The target was a glutaredoxin family protein from Bacillus.

Target sequence: MLVVLYSDDNCFYCQKQKEWFDAQNVEFDERDISKEKNLKEVQQLGAIGVPFTVIYKEYETIKISGLNYKKLKKHLGLV

Starting antibody Fv, numbered sequentially along each chain: VH: EVQLVQSGAEVKKPGSSVKVSCKASGYTFTDYYMHWVRQAPGQGLEWIGYIYAGLDVTKYAQKFQGRVTLTSDKSTSTAYMELSSLRSEDTAVYYCARTLFSNYYDIVWGQGTTVTVSS VL: DIQMTQSPSSLSASVGDRVTITCRASEHEYMALSWYQQKPGKVPKLLIYNADKLKEGVPSRFSGSGSGTDFTLTISSLQPEDVATYYCQHANGEGITFGQGTRLEIK

Here is the predicted structure of the unmutated complex.
Amino acid sequence: MLVVLYSDDNCFYCQKQKEWFDAQNVEFDERDISKEKNLKEVQQLGAIGVPFTVIYKEYETIKISGLNYKKLKKHLGLV
Amino acid sequence: EVQLVQSGAEVKKPGSSVKVSCKASGYTFTDYYMHWVRQAPGQGLEWIGYIYAGLDVTKYAQKFQGRVTLTSDKSTSTAYMELSSLRSEDTAVYYCARTLFSNYYDIVWGQGTTVTVSS
Amino acid sequence: DIQMTQSPSSLSASVGDRVTITCRASEHEYMALSWYQQKPGKVPKLLIYNADKLKEGVPSRFSGSGSGTDFTLTISSLQPEDVATYYCQHANGEGITFGQGTRLEIK
Repeated sequence: MLVVLYSDDNCFYCQKQKEWFDAQNVEFDERDISKEKNLKEVQQLGAIGVPFTVIYKEYETIKISGLNYKKLKKHLGLV
Repeated sequence: EVQLVQSGAEVKKPGSSVKVSCKASGYTFTDYYMHWVRQAPGQGLEWIGYIYAGLDVTKYAQKFQGRVTLTSDKSTSTAYMELSSLRSEDTAVYYCARTLFSNYYDIVWGQGTTVTVSS
Repeated sequence: DIQMTQSPSSLSASVGDRVTITCRASEHEYMALSWYQQKPGKVPKLLIYNADKLKEGVPSRFSGSGSGTDFTLTISSLQPEDVATYYCQHANGEGITFGQGTRLEIK
């Protein structure tokens, strides 16, 4: 299971999302949208802003926009 | 100067379609998201969807899925909203508005297009 | 599906009053929360972005606050030109949601 977070250093809610992942002991790959490759990737995924989380599972891909702890807990198997 | 200029008012019969245009100038059309928002008389603002011309990506509010089509013409920097199967409750002012990815403070609105649906 | 509920739906206040309008999200799911002012026959005007950031050129009597699901727009001293309808707006990857609006009038 791969967790990818698209973020921006000037994004308050991106910082909150990272703090939440750390508090839950969730490892994630951070992709900074200041890099053009990452910006194009997240836009192609249909996002209109950050934070934007993608969870790659064996047979499914879950896209979660913004701070959505309910969906994150569900798809990460957390309580 | 950034401007969004919309097409003129329309009067339509129930069951027909309308296509509203929004011509952009003063910026690189493919770098911005174009949103469509409507407002019925005496009612609030209602988001319809967006088009991102840089990648030809569209997204529609669930309420409008199946009746709305958003397109653009990059050569003329023009966005279009087409709404089909019109009903009287579709009577509204329709706005285009542009935003950047993850940045909503630099928003620019078109002047609005009045669409009236009556028999 | 996030819904934004504003309170009150309308209010009347006197010049000089402190006015507070609230907006509640149905879920803790957002990327951006904005406040707009709209006068009759005009396009909406952005006042506040990212919950508490004042748009350039907007009078400092306007302020925003809140986090999680509860957000507030405050006018510290109501002026005659503040007669308008006010909307909160949430944006996320599912799109944009507006609150139903709050109509503000002068007594």

All structures and binding effects described here, however plausible, were computed rather than measured.

## Round 1: heavy-chain 57 and 101

After heavy-chain valine 57 to isoleucine and phenylalanine 101 to histidine, the predicted interface was less stable than that of the parent sequence, here the starting design. Val57 had only grazed target Gln43, whereas Phe101, in CDR-H3, had filled a largely hydrophobic target pocket formed by Ile33, Leu39, Val42, Gln43 and the Ala47–Val50 loop. Polar histidine probably suited that pocket poorly, but the variant could not be placed reliably, and neither substitution was tested alone.

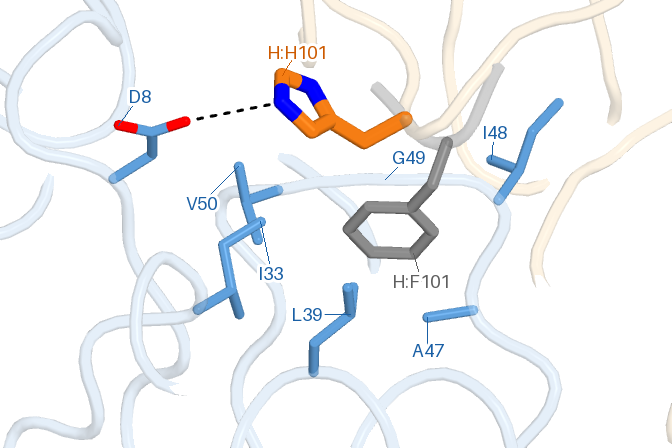
Heavy-chain phenylalanine 101 (gray) to histidine (orange), among target residues (blue) including Ile33, Leu39 and Ile48. Throughout, dashed lines are the polar contacts of just the one model drawn; the text goes by what most predictions agree on, which may be fewer bonds.

## Round 2: light-chain 95

The light-chain glycine 95 to tyrosine variant looked like a far better binder in the predictions and became the parent sequence. This CDR-L3 position only brushed target Ile48 before and after, so its own contacts did not explain the gain. Elsewhere, heavy-chain Leu55 and Val57 reached target Lys40 and Gln44, respectively, and light-chain Asn92 met target Ser65, although light-chain Glu29 lost its hydrogen bond to target Asn68. Replacing a flexible glycine may have steadied the loop.

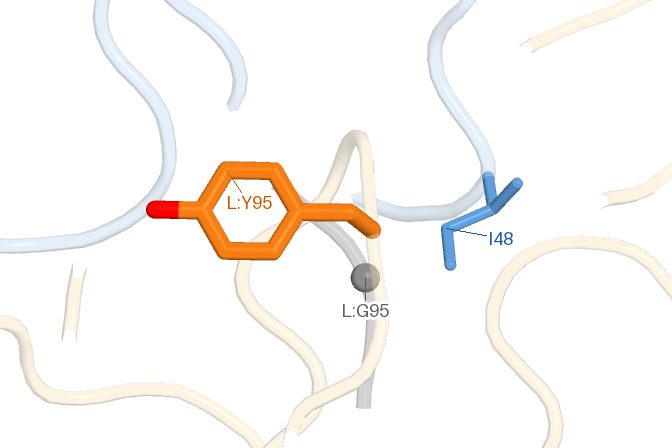
Light-chain glycine 95 to tyrosine, with target Ile48.

## Round 3: heavy-chain 101, light-chain 28

Heavy-chain phenylalanine 101 to isoleucine and light-chain histidine 28 to serine were evaluated together, giving a much looser predicted binder. Ile101 still met target Leu39, Ile48 and Gly49 but lost the rest of the pocket, and neighbouring Ser102 lost its backbone hydrogen bond to target Ile48. Light-chain position 28 stayed peripheral, so the likelier cause was a small, branched side chain failing to fill the ring's space.

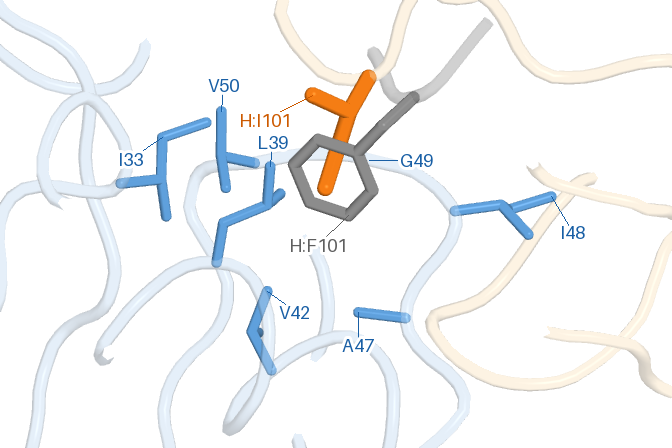
Heavy-chain phenylalanine 101 to isoleucine, with target Ile33, Leu39, Val42 and Ala47–Val50.

## Round 4: heavy-chain 33, light-chain 91

Modelled binding after heavy-chain tyrosine 33 to arginine and light-chain alanine 91 to leucine was far worse than that of the parent sequence. Tyr33, in CDR-H1, had hydrogen-bonded to the backbone of target Ala47 and rested against Ile48, while Ala91 had made no lasting contact. No dependable complex emerged. Flexible, charged arginine may have replaced the ring poorly, or leucine may have crowded the interface.

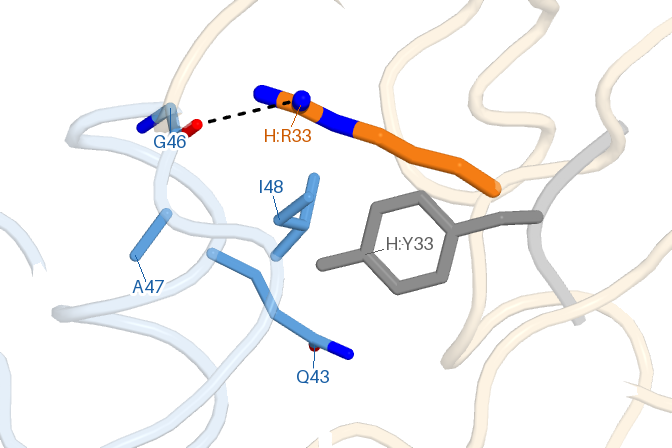
Heavy-chain tyrosine 33 to arginine, with target Gln43, Gly46, Ala47 and Ile48.

## Round 5: light-chain 30 and 93

As long as it carried light-chain tyrosine 30 to valine and glycine 93 to glutamine, the antibody was expected to underperform the parent sequence badly. Tyr30 had lain against target Tyr13 and Leu67, bonding to the latter's backbone, and Gly93 had shared a backbone hydrogen bond with target Ile48. The variant's placement was uncertain, leaving the lost ring and glutamine's length as possible causes.

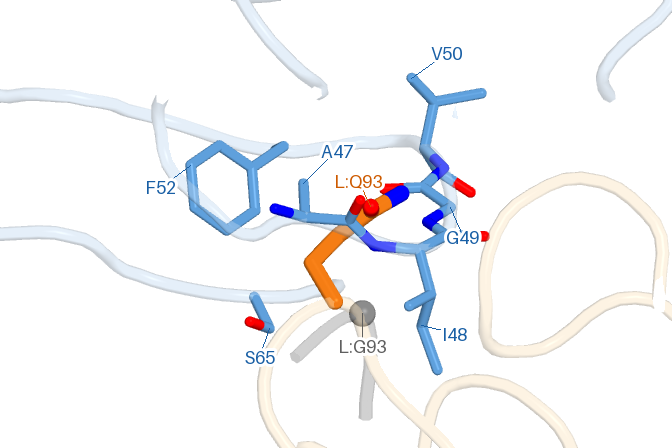
Light-chain glycine 93 to glutamine, overlaid on the parent sequence's pose, with target Ala47–Val50, Phe52 and Ser65.

## Round 6: heavy-chain 50 and 55

With heavy-chain tyrosine 50 to isoleucine and leucine 55 to tyrosine introduced in CDR-H2, predicted affinity fell. Ile50 stayed against target Ile48 but, lacking a hydroxyl, lost the hydrogen bond to the backbone of target Gly46. Tyr55 kept target Gln43 and traded Lys40 for Gln44, which heavy-chain Val57 no longer reached. Either the missing bond or the rearrangement along the target helix could have been responsible.

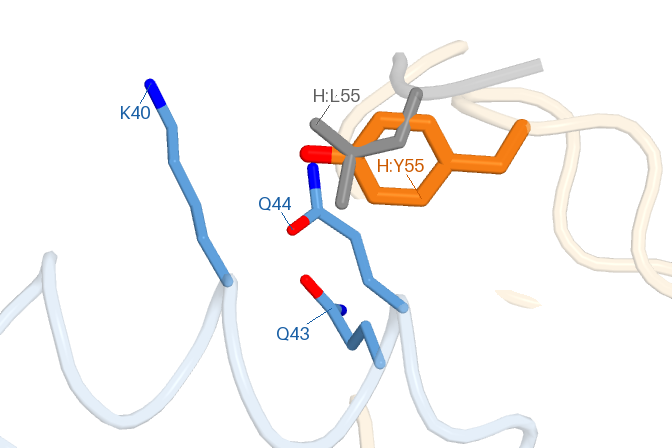
Heavy-chain leucine 55 to tyrosine, with target Lys40, Gln43 and Gln44.

## Round 7: heavy-chain 55, light-chain 28

After heavy-chain leucine 55 to asparagine and light-chain histidine 28 to valine, the modelled interface was far less stable. Leu55 had leaned on target Lys40 and Gln43, whereas Asn55 merely skimmed the helix, and heavy-chain Val57 lost target Gln44. Light-chain position 28 remained marginal, though nearby Tyr30 lost its packing against target Leu67. Lysine and glutamine have nonpolar stems, which leucine probably covered better than asparagine could.

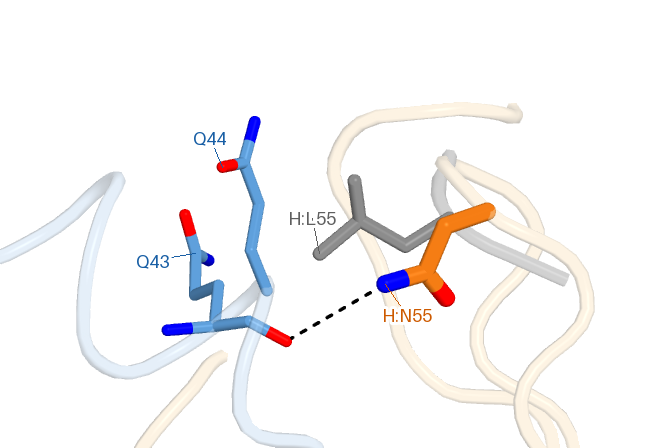
Heavy-chain leucine 55 to asparagine, the earlier antibody overlaid on the new pose, with target Gln43 and Gln44.

## Round 8: heavy-chain 102 and 104

The variant with heavy-chain serine 102 to asparagine and tyrosine 104 to phenylalanine looked like a better binder when modelled, and it became the parent sequence. Like serine, Asn102 lay against target Gly49 and hydrogen-bonded to the backbones of Ile48 and Val50. Phe104, like tyrosine, hardly reached the target. Light-chain Glu29 regained its bond to target Asn68, but contacts at the substituted positions offered no clear explanation.

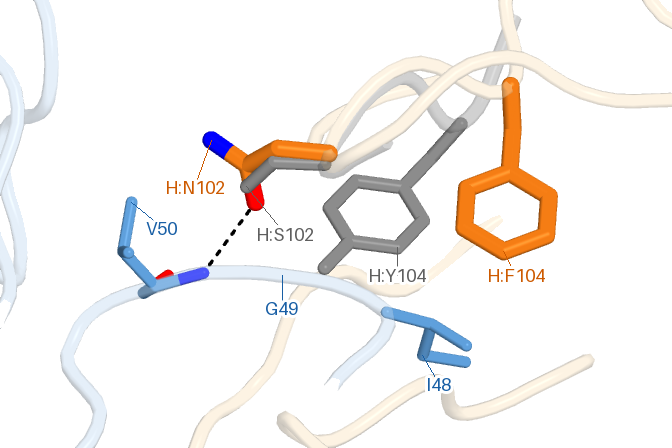
Heavy-chain serine 102 to asparagine and tyrosine 104 to phenylalanine, with target Ile48, Gly49 and Val50.

## Round 9: heavy-chain 101

Heavy-chain phenylalanine 101 to leucine was evaluated alone, and the result was predicted to bind far more loosely. Phenylalanine had spanned the target pocket from Ile33 to Val50, while leucine gave no trustworthy bound structure. This isolated substitution suggested that hydrophobicity was insufficient without the ring's size and flat shape.

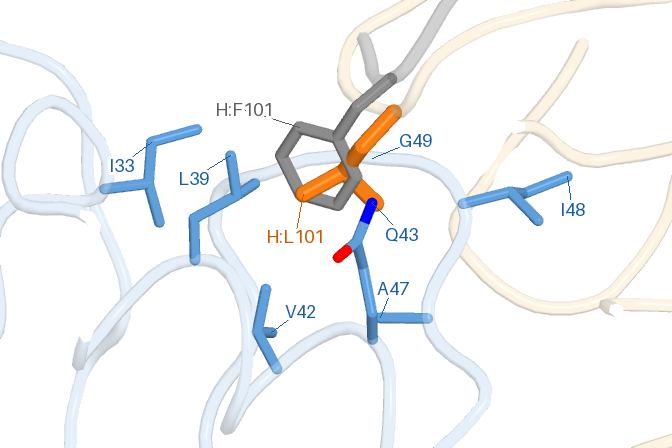
Heavy-chain phenylalanine 101 to leucine, with target residues including Ile33, Leu39, Val42 and Ile48.

## Round 10: heavy-chain 50

Computed binding after heavy-chain tyrosine 50 to arginine was far worse than that of the parent sequence. Tyr50 had bonded to the backbone of target Gly46 while covering Ile48, and the variant found no convincing position. Arginine can donate hydrogen bonds, but its charge was probably unwelcome beside that isoleucine.

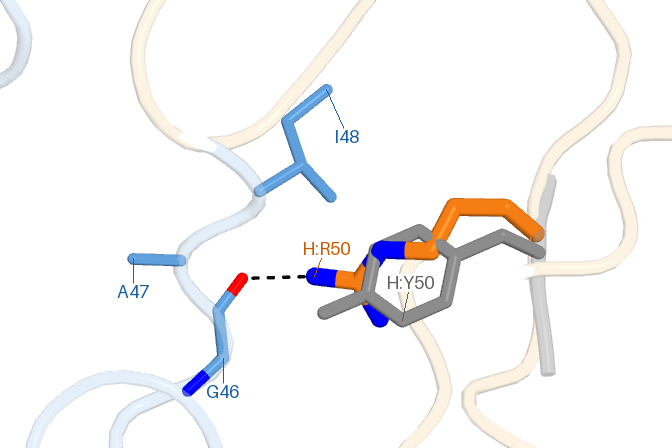
Heavy-chain tyrosine 50 to arginine, with target Gly46, Ala47 and Ile48.

## Round 11: heavy-chain 101, light-chain 27

As long as heavy-chain phenylalanine 101 to tyrosine and light-chain glutamate 27 to leucine were included, the antibody was expected to trail far behind the parent sequence. Glu27 had only brushed target Asn68, while Phe101 had occupied the pocket. The new contacts could not be established, but burying a hydroxyl among nonpolar side chains seemed the likelier problem.

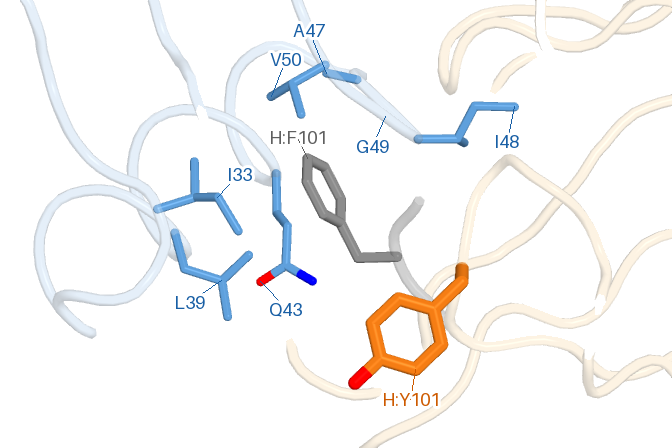
Heavy-chain phenylalanine 101 to tyrosine, overlaid on the parent sequence's pose, with target Ile33, Leu39, Gln43 and Ala47–Val50.

## Round 12: heavy-chain 52, light-chain 91

With heavy-chain tyrosine 52 to phenylalanine and light-chain alanine 91 to valine introduced, predicted affinity rose, and both entered the parent sequence. Phe52 kept the contact with target Gln43. Val91 reached target Ile48, as did heavy-chain Phe104, although heavy-chain Tyr33 lost a hydrogen bond to target Gln43. Fuller burial of Ile48 plausibly helped, but neither substitution could be credited separately.

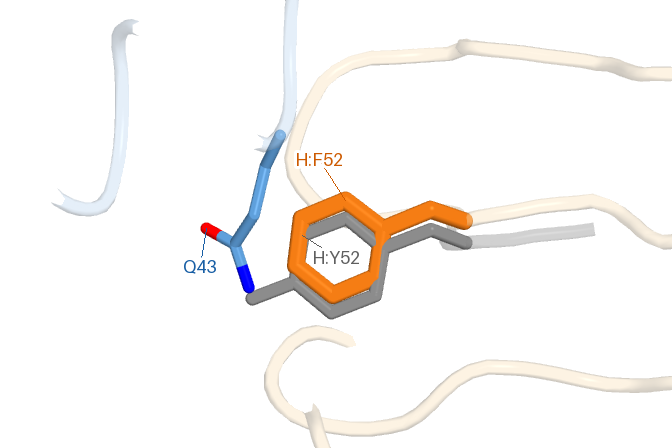
Heavy-chain tyrosine 52 to phenylalanine, with target Gln43.

## Round 13: heavy-chain 102, light-chain 31

After heavy-chain asparagine 102 to phenylalanine and light-chain methionine 31 to leucine, the predicted interface was much less stable. Phe102 reached target Cys11 but gave up the hydrogen bond to the Val50 backbone. Leu31 lost target Pro51, and heavy-chain Phe104 lost target Ile48. An unsatisfied backbone group and leucine's shorter reach may both have contributed.

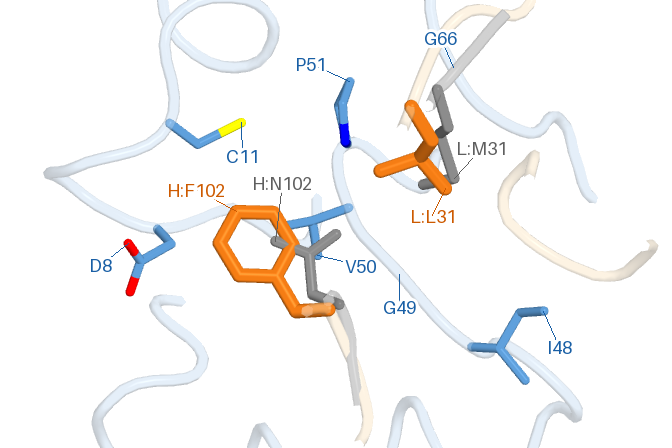
Light-chain methionine 31 to leucine and heavy-chain asparagine 102 to phenylalanine, with target residues including Cys11, Val50 and Pro51.

## Round 14: light-chain 30 and 93

The variant with light-chain tyrosine 30 to phenylalanine and glycine 93 to asparagine looked like neither a better nor a worse binder in the predictions, and was not kept. Phe30 still met target Tyr13. Asn93 retained the backbone bond to target Ile48, nestled against Gly49 and Val50, and added hydrogen bonds to the Val50 and Pro51 backbones. However, light-chain Met31 and heavy-chain Asn102 lost contacts on that same loop, perhaps cancelling the gain.

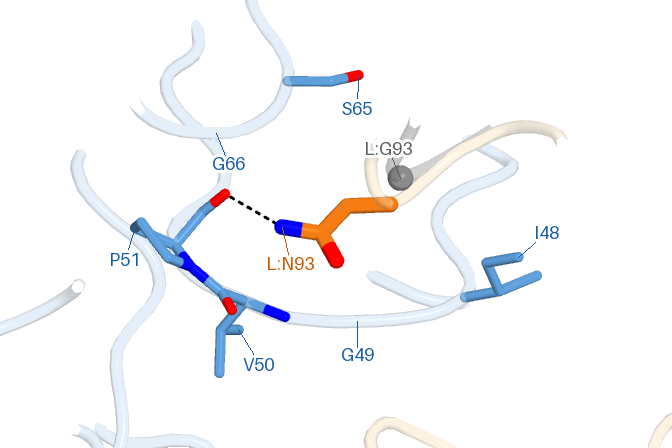
Light-chain glycine 93 to asparagine, with target Ile48–Pro51, Ser65 and Gly66.

## Round 15: light-chain 30

Light-chain tyrosine 30 to phenylalanine, evaluated alone, was predicted to bind about as tightly as the parent sequence, which was retained. The ring stayed against target Tyr13, and a backbone hydrogen bond formed with target Leu67. The hydroxyl therefore appeared dispensable.

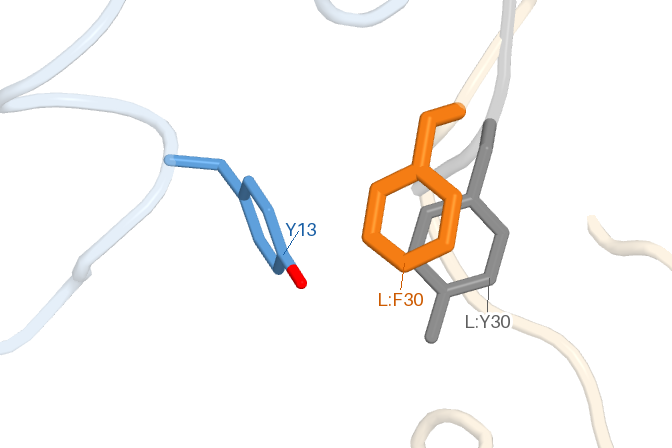
Light-chain tyrosine 30 to phenylalanine, with target Tyr13.

## Design and guidance

The best design came from round 12: VH: EVQLVQSGAEVKKPGSSVKVSCKASGYTFTDYYMHWVRQAPGQGLEWIGYIFAGLDVTKYAQKFQGRVTLTSDKSTSTAYMELSSLRSEDTAVYYCARTLFNNFYDIVWGQGTTVTVSS VL: DIQMTQSPSSLSASVGDRVTITCRASEHEYMALSWYQQKPGKVPKLLIYNADKLKEGVPSRFSGSGSGTDFTLTISSLQPEDVATYYCQHVNGEYITFGQGTRLEIK

It carried heavy-chain Phe52, Asn102 and Phe104 with light-chain Val91 and Tyr95. It was predicted to bind far better than the starting antibody, through a confidently modelled interface.

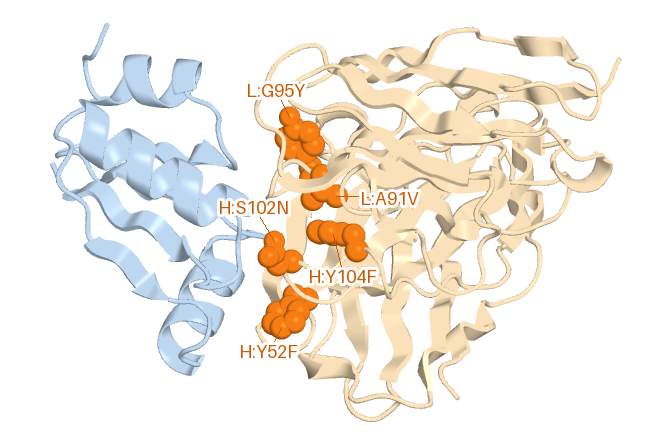
The final complex, with the target pale blue, the antibody pale orange and side chains differing from the start as orange spheres.

The predictions favored phenylalanine at heavy-chain 101, in the pocket between target Ile33, the Leu39–Gln43 stretch of helix and the following loop. They also favored enclosing target Ile48 with heavy-chain Tyr33, Tyr50 and Phe104 and light-chain Val91. That loop's backbone took hydrogen bonds from both tyrosines, light-chain Gly93 and a small polar residue at heavy-chain 102. Around this core, the preferred designs had leucine at heavy-chain 55, methionine at light-chain 31 and an aromatic ring at light-chain 30. Tyrosine at light-chain 95 was strongly favored despite little direct contact.

The predictions argued most directly against leucine at heavy-chain 101 and arginine at heavy-chain 50. Paired substitutions also cautioned, less conclusively, against histidine, isoleucine or tyrosine at heavy-chain 101, arginine at 33, asparagine at 55 and phenylalanine at 102. Extra hydrogen bonds brought no predicted advantage where neighbouring contacts were lost in exchange.